Designing a minibinder for a DUF4262 domain-containing protein

The surface covered by this binder combines the side of a helix, bearing acidic and hydrophobic residues, with a nearby loop and the C-terminal end of the chain shown. It belongs to a DUF4262 domain-containing protein from Gammaproteobacteria. Nothing here has been measured: every structure and every outcome is a computed prediction.

Target sequence: MELKIFENGIQSHNQVIHRALLKNGLYVMHEKGYSYTVGMKNIGSPDLILFGQSSEIADEMFQVIFQAVQMGLLVLDQVKSIDHIFEPQPQLKHFSDMEKRRHFFAARTYYGSWDFNVLNVSMDFH

Starting minibinder, 66 residues: MPRYEYPLLVVVIGLDGRIRERNLEVFTDEREFERALERARRRRARLLGDPRVKNAFIATYLRERR

Computed backbone of the complex, before any changes:
Amino acid sequence: MELKIFENGIQSHNQVIHRALLKNGLYVMHEKGYSYTVGMKNIGSPDLILFGQSSEIADEMFQVIFQAVQMGLLVLDQVKSIDHIFEPQPQLKHFSDMEKRRHFFAARTYYGSWDFNVLNVSMDFH
Amino acid sequence: MPRYEYPLLVVVIGLDGRIRERNLEVFTDEREFERALERARRRRARLLGDPRVKNAFIATYLRERR
């Protein structure tokens, strides 16, 4: 067992992610110019990244997608777009392993490895 | 019989890219939901013609898949 609780608060951000995942099942990380999910792997789904939208828009969108996946209404690996949940429909694009490793740092920390899939959500509105 | 809820979320985005309006309404009657969704679609079309609106989207994320 690794004890990191009291070491200068290094684990405080990771604790926030863990608490959000225990409470809600999803954490949304906001960076400059993009947002991404942590925790979708726990329900058997790719995690998501969204560029060029505000954090509040990303929060709304990712929460809707997460709930749809959780309820079995949407399987992200089997669709090219999310057309029966949203209007206008977002597109799901490939996100390379190289780009994953440049962006999903909080997810890497939470999962303990890069063994998780990701997709890029592309929106029609700007 | 399972209970179904039909959430209808409308989000209006201002020119600054921020949420100008967020309206979540939850229906338990499918006919009321379908009518409200049609109204939301018409409103979205009007909003997209508004020069102060960057975009708007509609989400229905608890709808049962068939």

The binder's third strand forms backbone hydrogen bonds with target Ile85 and Glu87, while its other strands, loops and helix supply surrounding contacts. Each candidate is made from, and compared with, the parent sequence, meaning the best design so far.

Binder Ile19, in a loop, rests against target Glu56 and Ile57, and binder Thr60, in the third strand, pairs backbones with target Ile85. Is the candidate with Ile19→Met and Thr60→Ser predicted to be a poorer binder than the parent sequence?

Result: No, it is predicted to be a better binder, and both substitutions are carried forward. Met19 keeps the old contacts, including a backbone hydrogen bond to target Glu56, and also reaches Glu60. Ser60 preserves the pairing. Methionine's longer reach may help, though neither substitution is tested alone.

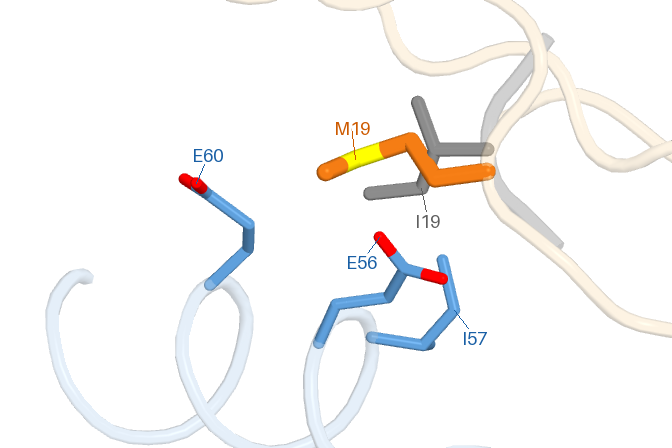
Ile19→Met beside target Glu56, Ile57 and Glu60, with the old side chain gray, the new one orange and target residues blue. These views use one predicted model apiece and draw its polar contacts as dashes; some don't hold up in repeat predictions, and the text doesn't count them.

Binder Ile13, in the first strand, touches target Ile57 and Phe125. Binder loop residue Arg18 forms a salt bridge with target Glu56, and Arg44, on the binder's helix, grazes target Glu87 and Pro88. How does predicted affinity change with Ile13→Phe, Arg18→His and Arg44→Trp?

Result: Predicted affinity falls sharply, and no reliable bound arrangement emerges. Added bulk or loss of the salt bridge could be responsible.

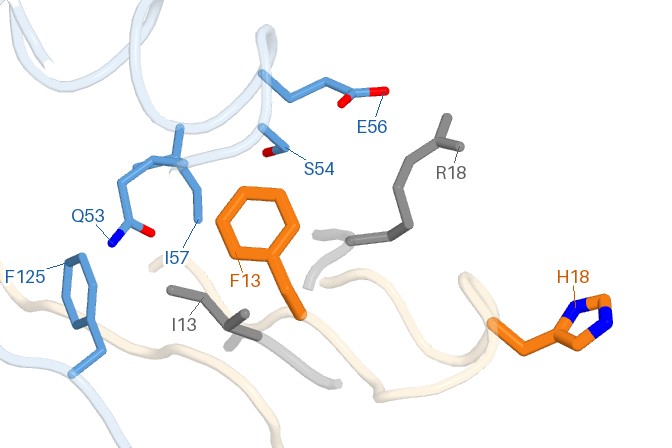
Ile13→Phe and Arg18→His near target Glu56, Ile57 and Phe125.

Binder Ile58, in the third strand, pairs backbones with target Glu87. What is the expected binding outcome of Ile58→Tyr?

Result: Probably diminished binding. Tyr58 keeps the pairing and leans on target Glu87, but binder Arg41 loses its packing and salt bridge there. The ring seems to displace a more useful charged partner.

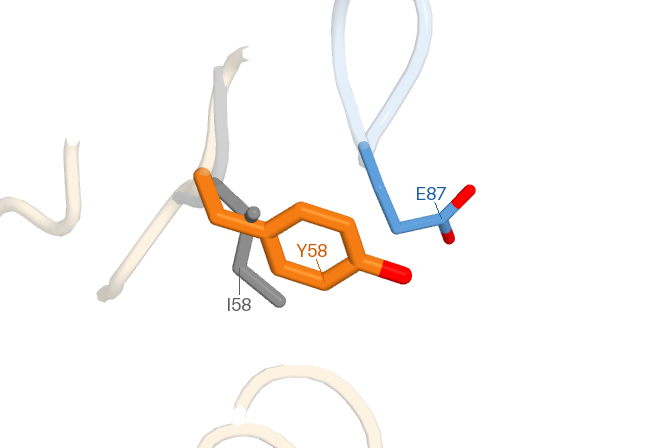
Ile58→Tyr beside target Glu87.

The backbone of binder Gly17, in a loop, hydrogen bonds to target Ser54, while binder Ile58 and Ser60 pair with target Glu87 and Ile85. Briefly, what do Gly17→Tyr, Ile58→Phe and Ser60→Val do to predicted binding?

Result: They impair it severely, and the binder cannot be placed with confidence. The loop may need glycine's flexibility, or a ring at position 58 may again interfere.

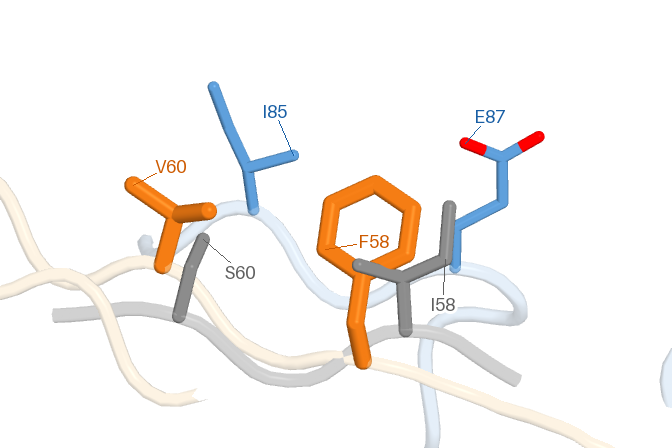
Ile58→Phe and Ser60→Val with target Ile85 and Glu87.

In the binder's third strand, Asn55 touches target Phe125 and hydrogen bonds to its backbone, and Ala59 sits against target Val64 and Phe86. Do Asn55→Phe and Ala59→Ile make a poorer predicted binder?

Result: Yes, a far poorer one in the prediction, with no dependable complex to inspect. Hydrophobic surroundings do not guarantee spare room, and either larger side chain might crowd the strand.

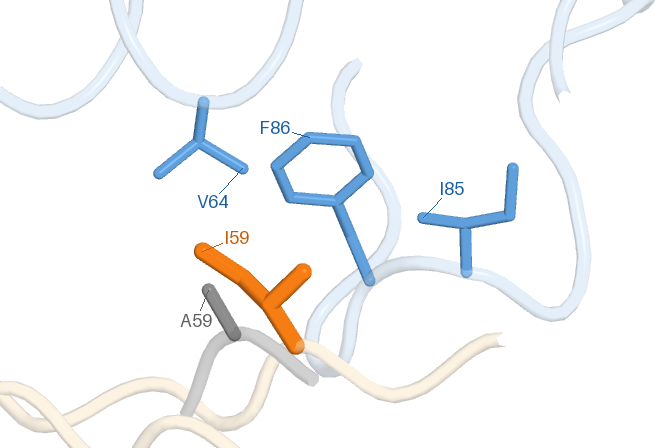
Ala59→Ile with target Val64, Ile85 and Phe86.

Arg41, on the binder's helix, forms a salt bridge with target Glu87, and binder Ala59 faces target Val64 and Phe86. What happens to predicted affinity with Arg41→Leu and Ala59→Met?

Result: Predicted affinity drops steeply, leaving the binder's position uncertain. Leucine cannot replace the charge pair, and methionine may not fit where alanine does. Their effects cannot be separated.

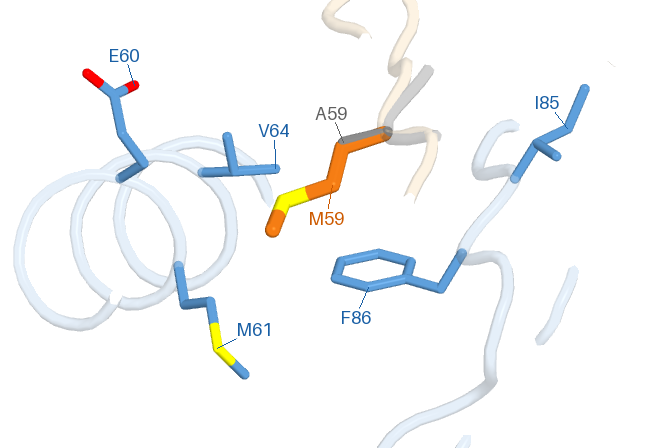
Ala59→Met among target Met61, Val64 and Phe86.

Binder Ile13 contacts target Ile57 and Phe125, binder Arg44 brushes target Glu87 and Pro88, and binder Ala59 meets target Val64 and Phe86. What outcome is expected from Ile13→Thr, Arg44→Asn and Ala59→Trp?

Result: Probably much weaker binding, with no convincing placement. Tryptophan could overfill alanine's space, and threonine offers less hydrophobic surface than isoleucine.

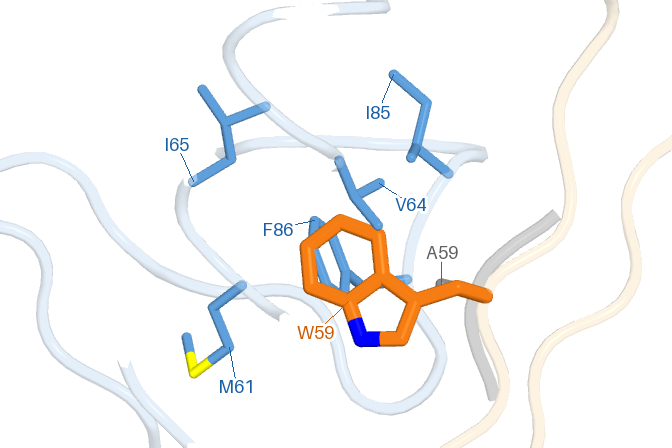
Ala59→Trp, overlaid on the parent's pose, near target Met61, Val64 and Phe86.

Binder Arg22, in the second strand, lies against target Glu60 and forms a salt bridge with it. In short, how does Arg22→Ala affect predicted binding?

Result: It greatly impairs it, and the modelled complex becomes unreliable. Because this substitution stands alone, it is good evidence that Arg22 matters, probably by bringing a positive charge to the acidic part of the target helix.

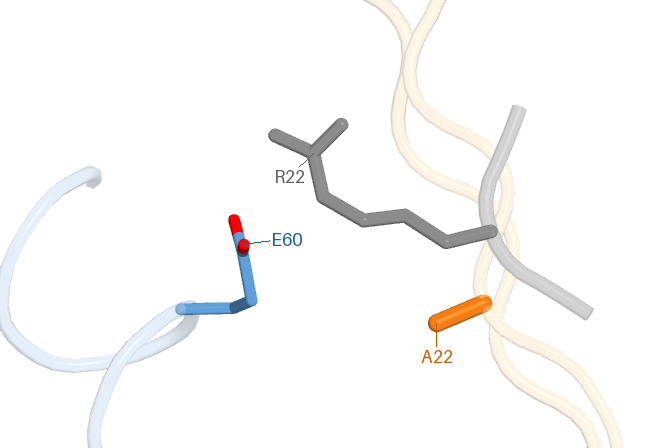
Arg22→Ala opposite target Glu60.

Binder Arg44 lightly touches target Glu87 and Pro88, and binder Arg63, in the last loop, rests on target Met71. Is the candidate with Arg44→Gln and Arg63→Asn expected to bind more poorly?

Result: Yes, it is a poorer predicted binder. Gln44 gains a hydrogen bond to the backbone of target Glu87, and Asn63 still touches Met71, but binder Arg41 stops packing against Glu87. That loss, or the reduced positive charge, may outweigh the new bond.

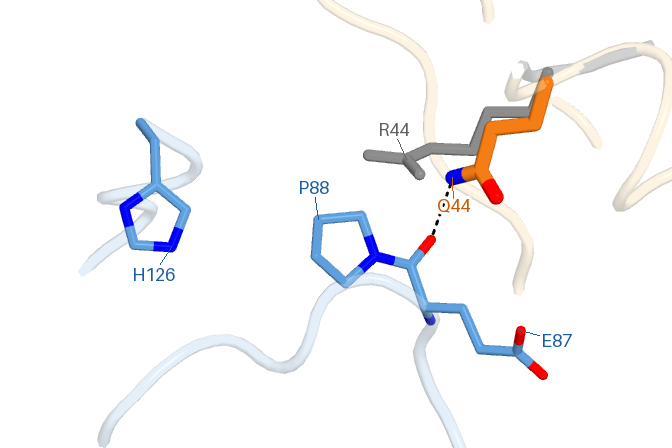
Arg44→Gln with target Glu87, Pro88 and His126.

Binder Asn55 lies against target Phe125 and hydrogen bonds to its backbone. How does predicted affinity respond to Asn55→Gly?

Result: Predicted affinity rises, and this candidate becomes the parent sequence. Gly55 hardly touches target Phe125, but binder Arg44 now hydrogen bonds to that residue's backbone, and binder Phe57 gains contact with target Ile57. Removing the side chain may let the target's tail settle more favorably against the binder.

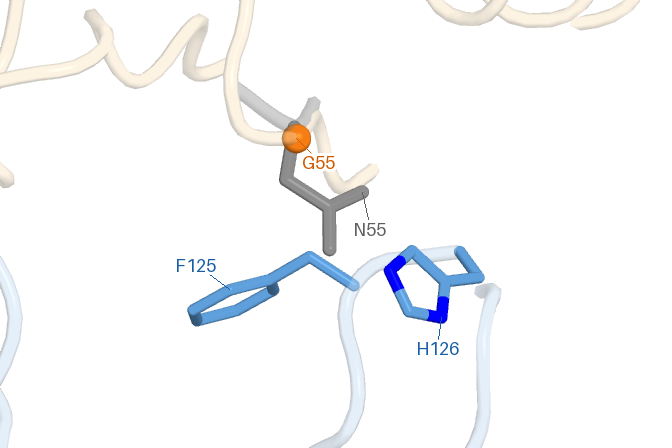
Asn55→Gly beside target Phe125 and His126.

Binder Leu9, in the first strand, only just reaches target Glu60 and Val64. What is the expected outcome of Leu9→Met?

Result: Probably unchanged binding, so the parent sequence keeps leucine. Met9 settles against target Glu60, and binder Ala56 gains a backbone pairing with target Phe125, yet these extra contacts bring no clear predicted benefit.

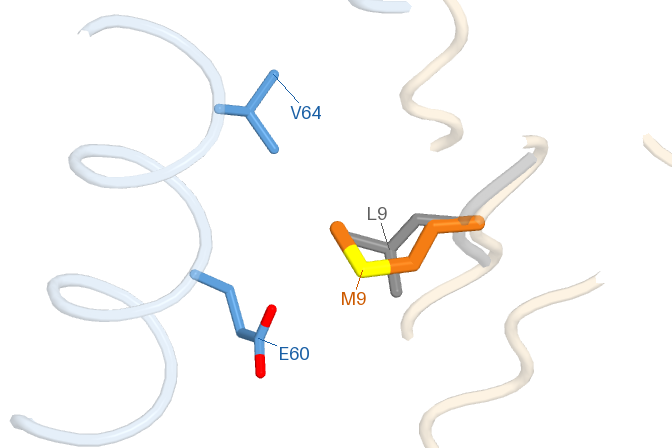
Leu9→Met near target Glu60 and Val64.

Binder Gly55 grazes target Phe125, binder Ile58 pairs with target Glu87, and binder Arg63 touches target Met71. Briefly, what do Gly55→Lys, Ile58→Tyr and Arg63→Lys mean for predicted binding?

Result: They impair it heavily, and no trustworthy arrangement is found. Tyr58 is already unfavorable alone, and a long side chain at position 55 may undo the benefit of glycine.

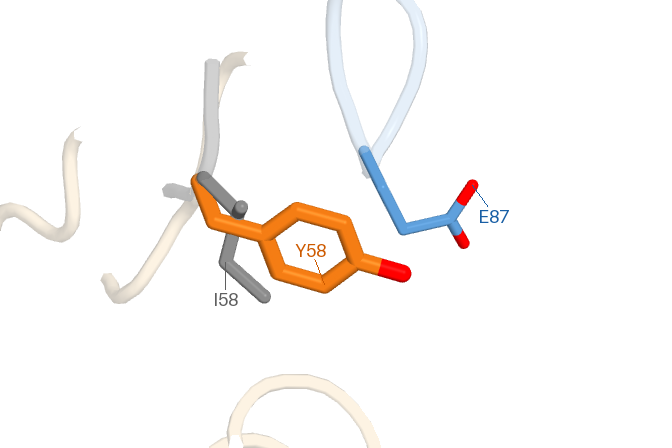
Ile58→Tyr next to target Glu87.

Binder Phe57, in the third strand, nestles among target Ile57, Met61, Phe86, Met123 and Phe125. Binder Gly17 bonds to target Ser54, and binder Ala59 touches target Val64 and Phe86. Do Gly17→Val, Phe57→Asp and Ala59→Val give a poorer predicted binder?

Result: Yes, predicted binding is far poorer, and the binder has no well-defined position. Putting a charge into a hydrophobic patch is a likely cause, although both valines also add bulk where there was little.

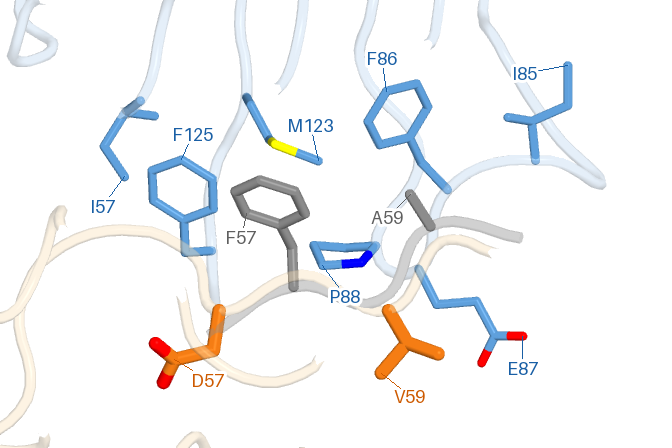
Phe57→Asp and Ala59→Val, overlaid on the parent's pose, near target Ile57, Phe86, Met123 and Phe125.

Binder Tyr61, in the last loop, touches target Val64, Gln67 and Leu73 and hydrogen bonds to Gln67. What change in predicted affinity follows Tyr61→Leu?

Result: Predicted affinity holds about steady, and tyrosine stays. Leu61 gives up the hydrogen bond and lies against target Gln67, Ala68, Met71 and Leu73. The new hydrophobic packing may offset what is lost.

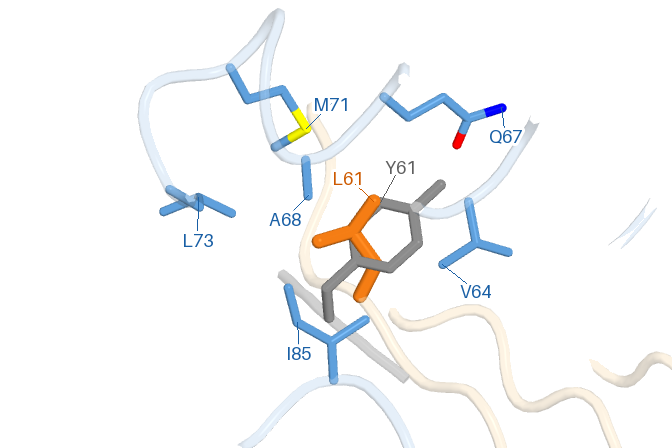
Tyr61→Leu among target Gln67, Ala68, Met71 and Leu73.

Binder Arg22 makes its salt bridge with target Glu60, and Leu48, on the binder's helix, touches target His126. What should be expected of Arg22→Pro and Leu48→Tyr?

Result: Probably greatly diminished binding. Pro22 makes no lasting contact, and binder Phe57 loses target Ile57. Tyr48 still touches target His126, to which binder Lys54 gains a backbone hydrogen bond. As with alanine at position 22, the missing salt bridge is the likely problem, and proline may also distort the strand.

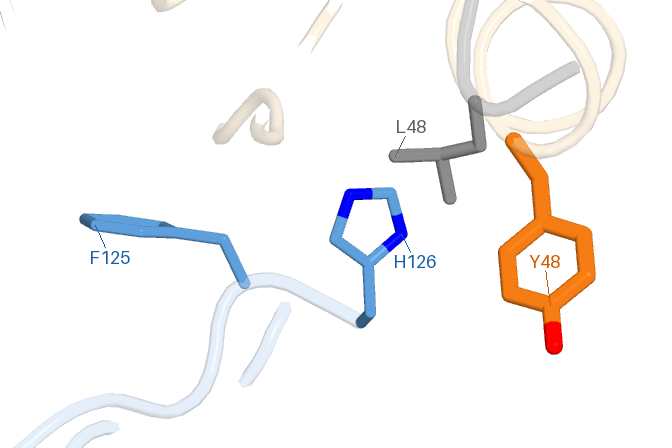
Leu48→Tyr beside target Phe125 and His126.

Binder Arg41 pairs its charge with target Glu87. Binder Arg44 touches target Pro88 and bonds to the backbones of Phe125 and His126, while binder Tyr61 meets target Val64, Gln67 and Leu73. In brief, how do Arg41→Tyr, Arg44→Trp and Tyr61→Val affect predicted binding?

Result: They impair it badly. Both new rings touch target Glu87, and Trp44 also touches Pro88, but the arginines' polar bonds disappear. Val61 reaches only target Ala68, and binder Met19 loses its hydrogen bond to target Glu56. Aromatic packing appears a poor replacement for those polar bonds, though valine may share the blame.

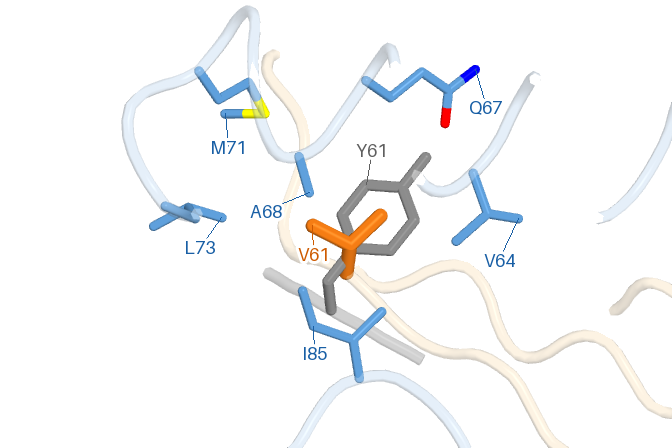
Tyr61→Val near target Val64, Gln67, Ala68 and Leu73.

Arg43, on the binder's helix, has no consistent target contact. Binder Ser60 pairs with target Ile85, and binder Tyr61 lies against target Val64, Gln67 and Leu73. Is the candidate with Arg43→Glu, Ser60→Thr and Tyr61→Arg a poorer predicted binder?

Result: Yes, far poorer, with no credible modelled complex. Threonine at position 60 supports pairing in the starting design, so suspicion falls more on the charges: arginine beside a largely hydrophobic patch, or glutamate on a helix that approaches an acidic site.

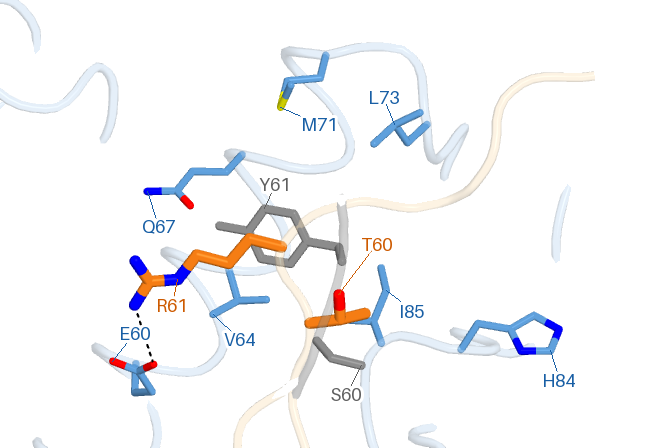
Tyr61→Arg and Ser60→Thr with target Val64, Gln67, Leu73 and Ile85.

Leu37, on the binder's helix, brushes target Glu87. In the binder's last loop, Leu62 grazes target Met71 and Leu73, and Arg63 rests on Met71. How does predicted affinity change with Leu37→Lys, Leu62→Val and Arg63→Val?

Result: Predicted affinity rises, and all three substitutions are kept. Lys37 has no persistent contact, Val62 still only grazes its neighbors, and Val63 remains against target Met71. Valine may suit that hydrophobic partner, but the contacts do not really explain the gain.

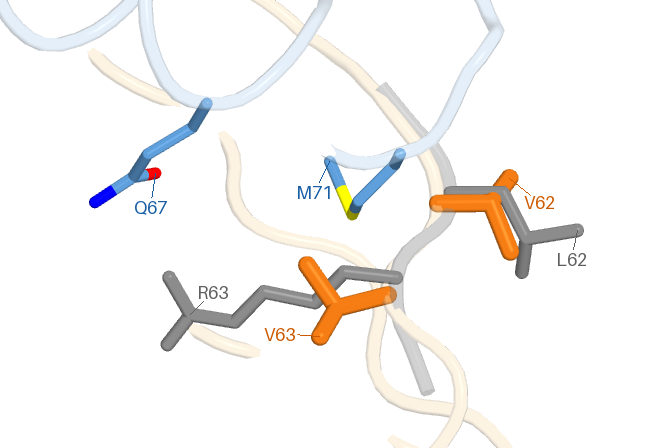
Arg63→Val and Leu62→Val near target Gln67 and Met71.

This last candidate is the best overall and is predicted to bind far better than the starting design. It carries Ile19→Met, Leu37→Lys, Asn55→Gly, Thr60→Ser, Leu62→Val and Arg63→Val.

Final sequence: MPRYEYPLLVVVIGLDGRMRERNLEVFTDEREFERAKERARRRRARLLGDPRVKGAFIASYVVERR

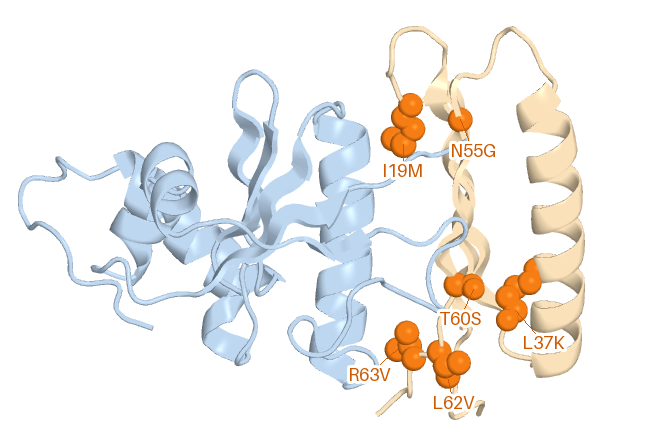
The whole final complex, with the target pale blue, the binder pale orange and side chains that differ from the start as orange spheres.

For this target, the predictions favor a binder strand whose backbone at positions 56, 58 and 60 pairs with target Phe125, Glu87 and Ile85. Along it they favor glycine at 55, isoleucine over an aromatic ring at 58, and serine at 60. Binder Ile13, Met19, Phe57 and Ala59 cover the hydrophobic center. Every candidate that enlarges Ala59 or Gly17 fares far worse, though always alongside other substitutions, so keeping both small is the cautious choice.

Around that center, the predictions favor long, positive side chains: binder Arg22 against target Glu60 most clearly, binder Arg41 against target Glu87, and binder Arg44 reaching the backbone of the target's tail. Tyrosine or leucine serves at binder position 61, and valine is accommodated at 63. They argue against removing those salt bridges, putting charge on the hydrophobic patches, and adding bulk that gains a contact at the cost of a neighbor's.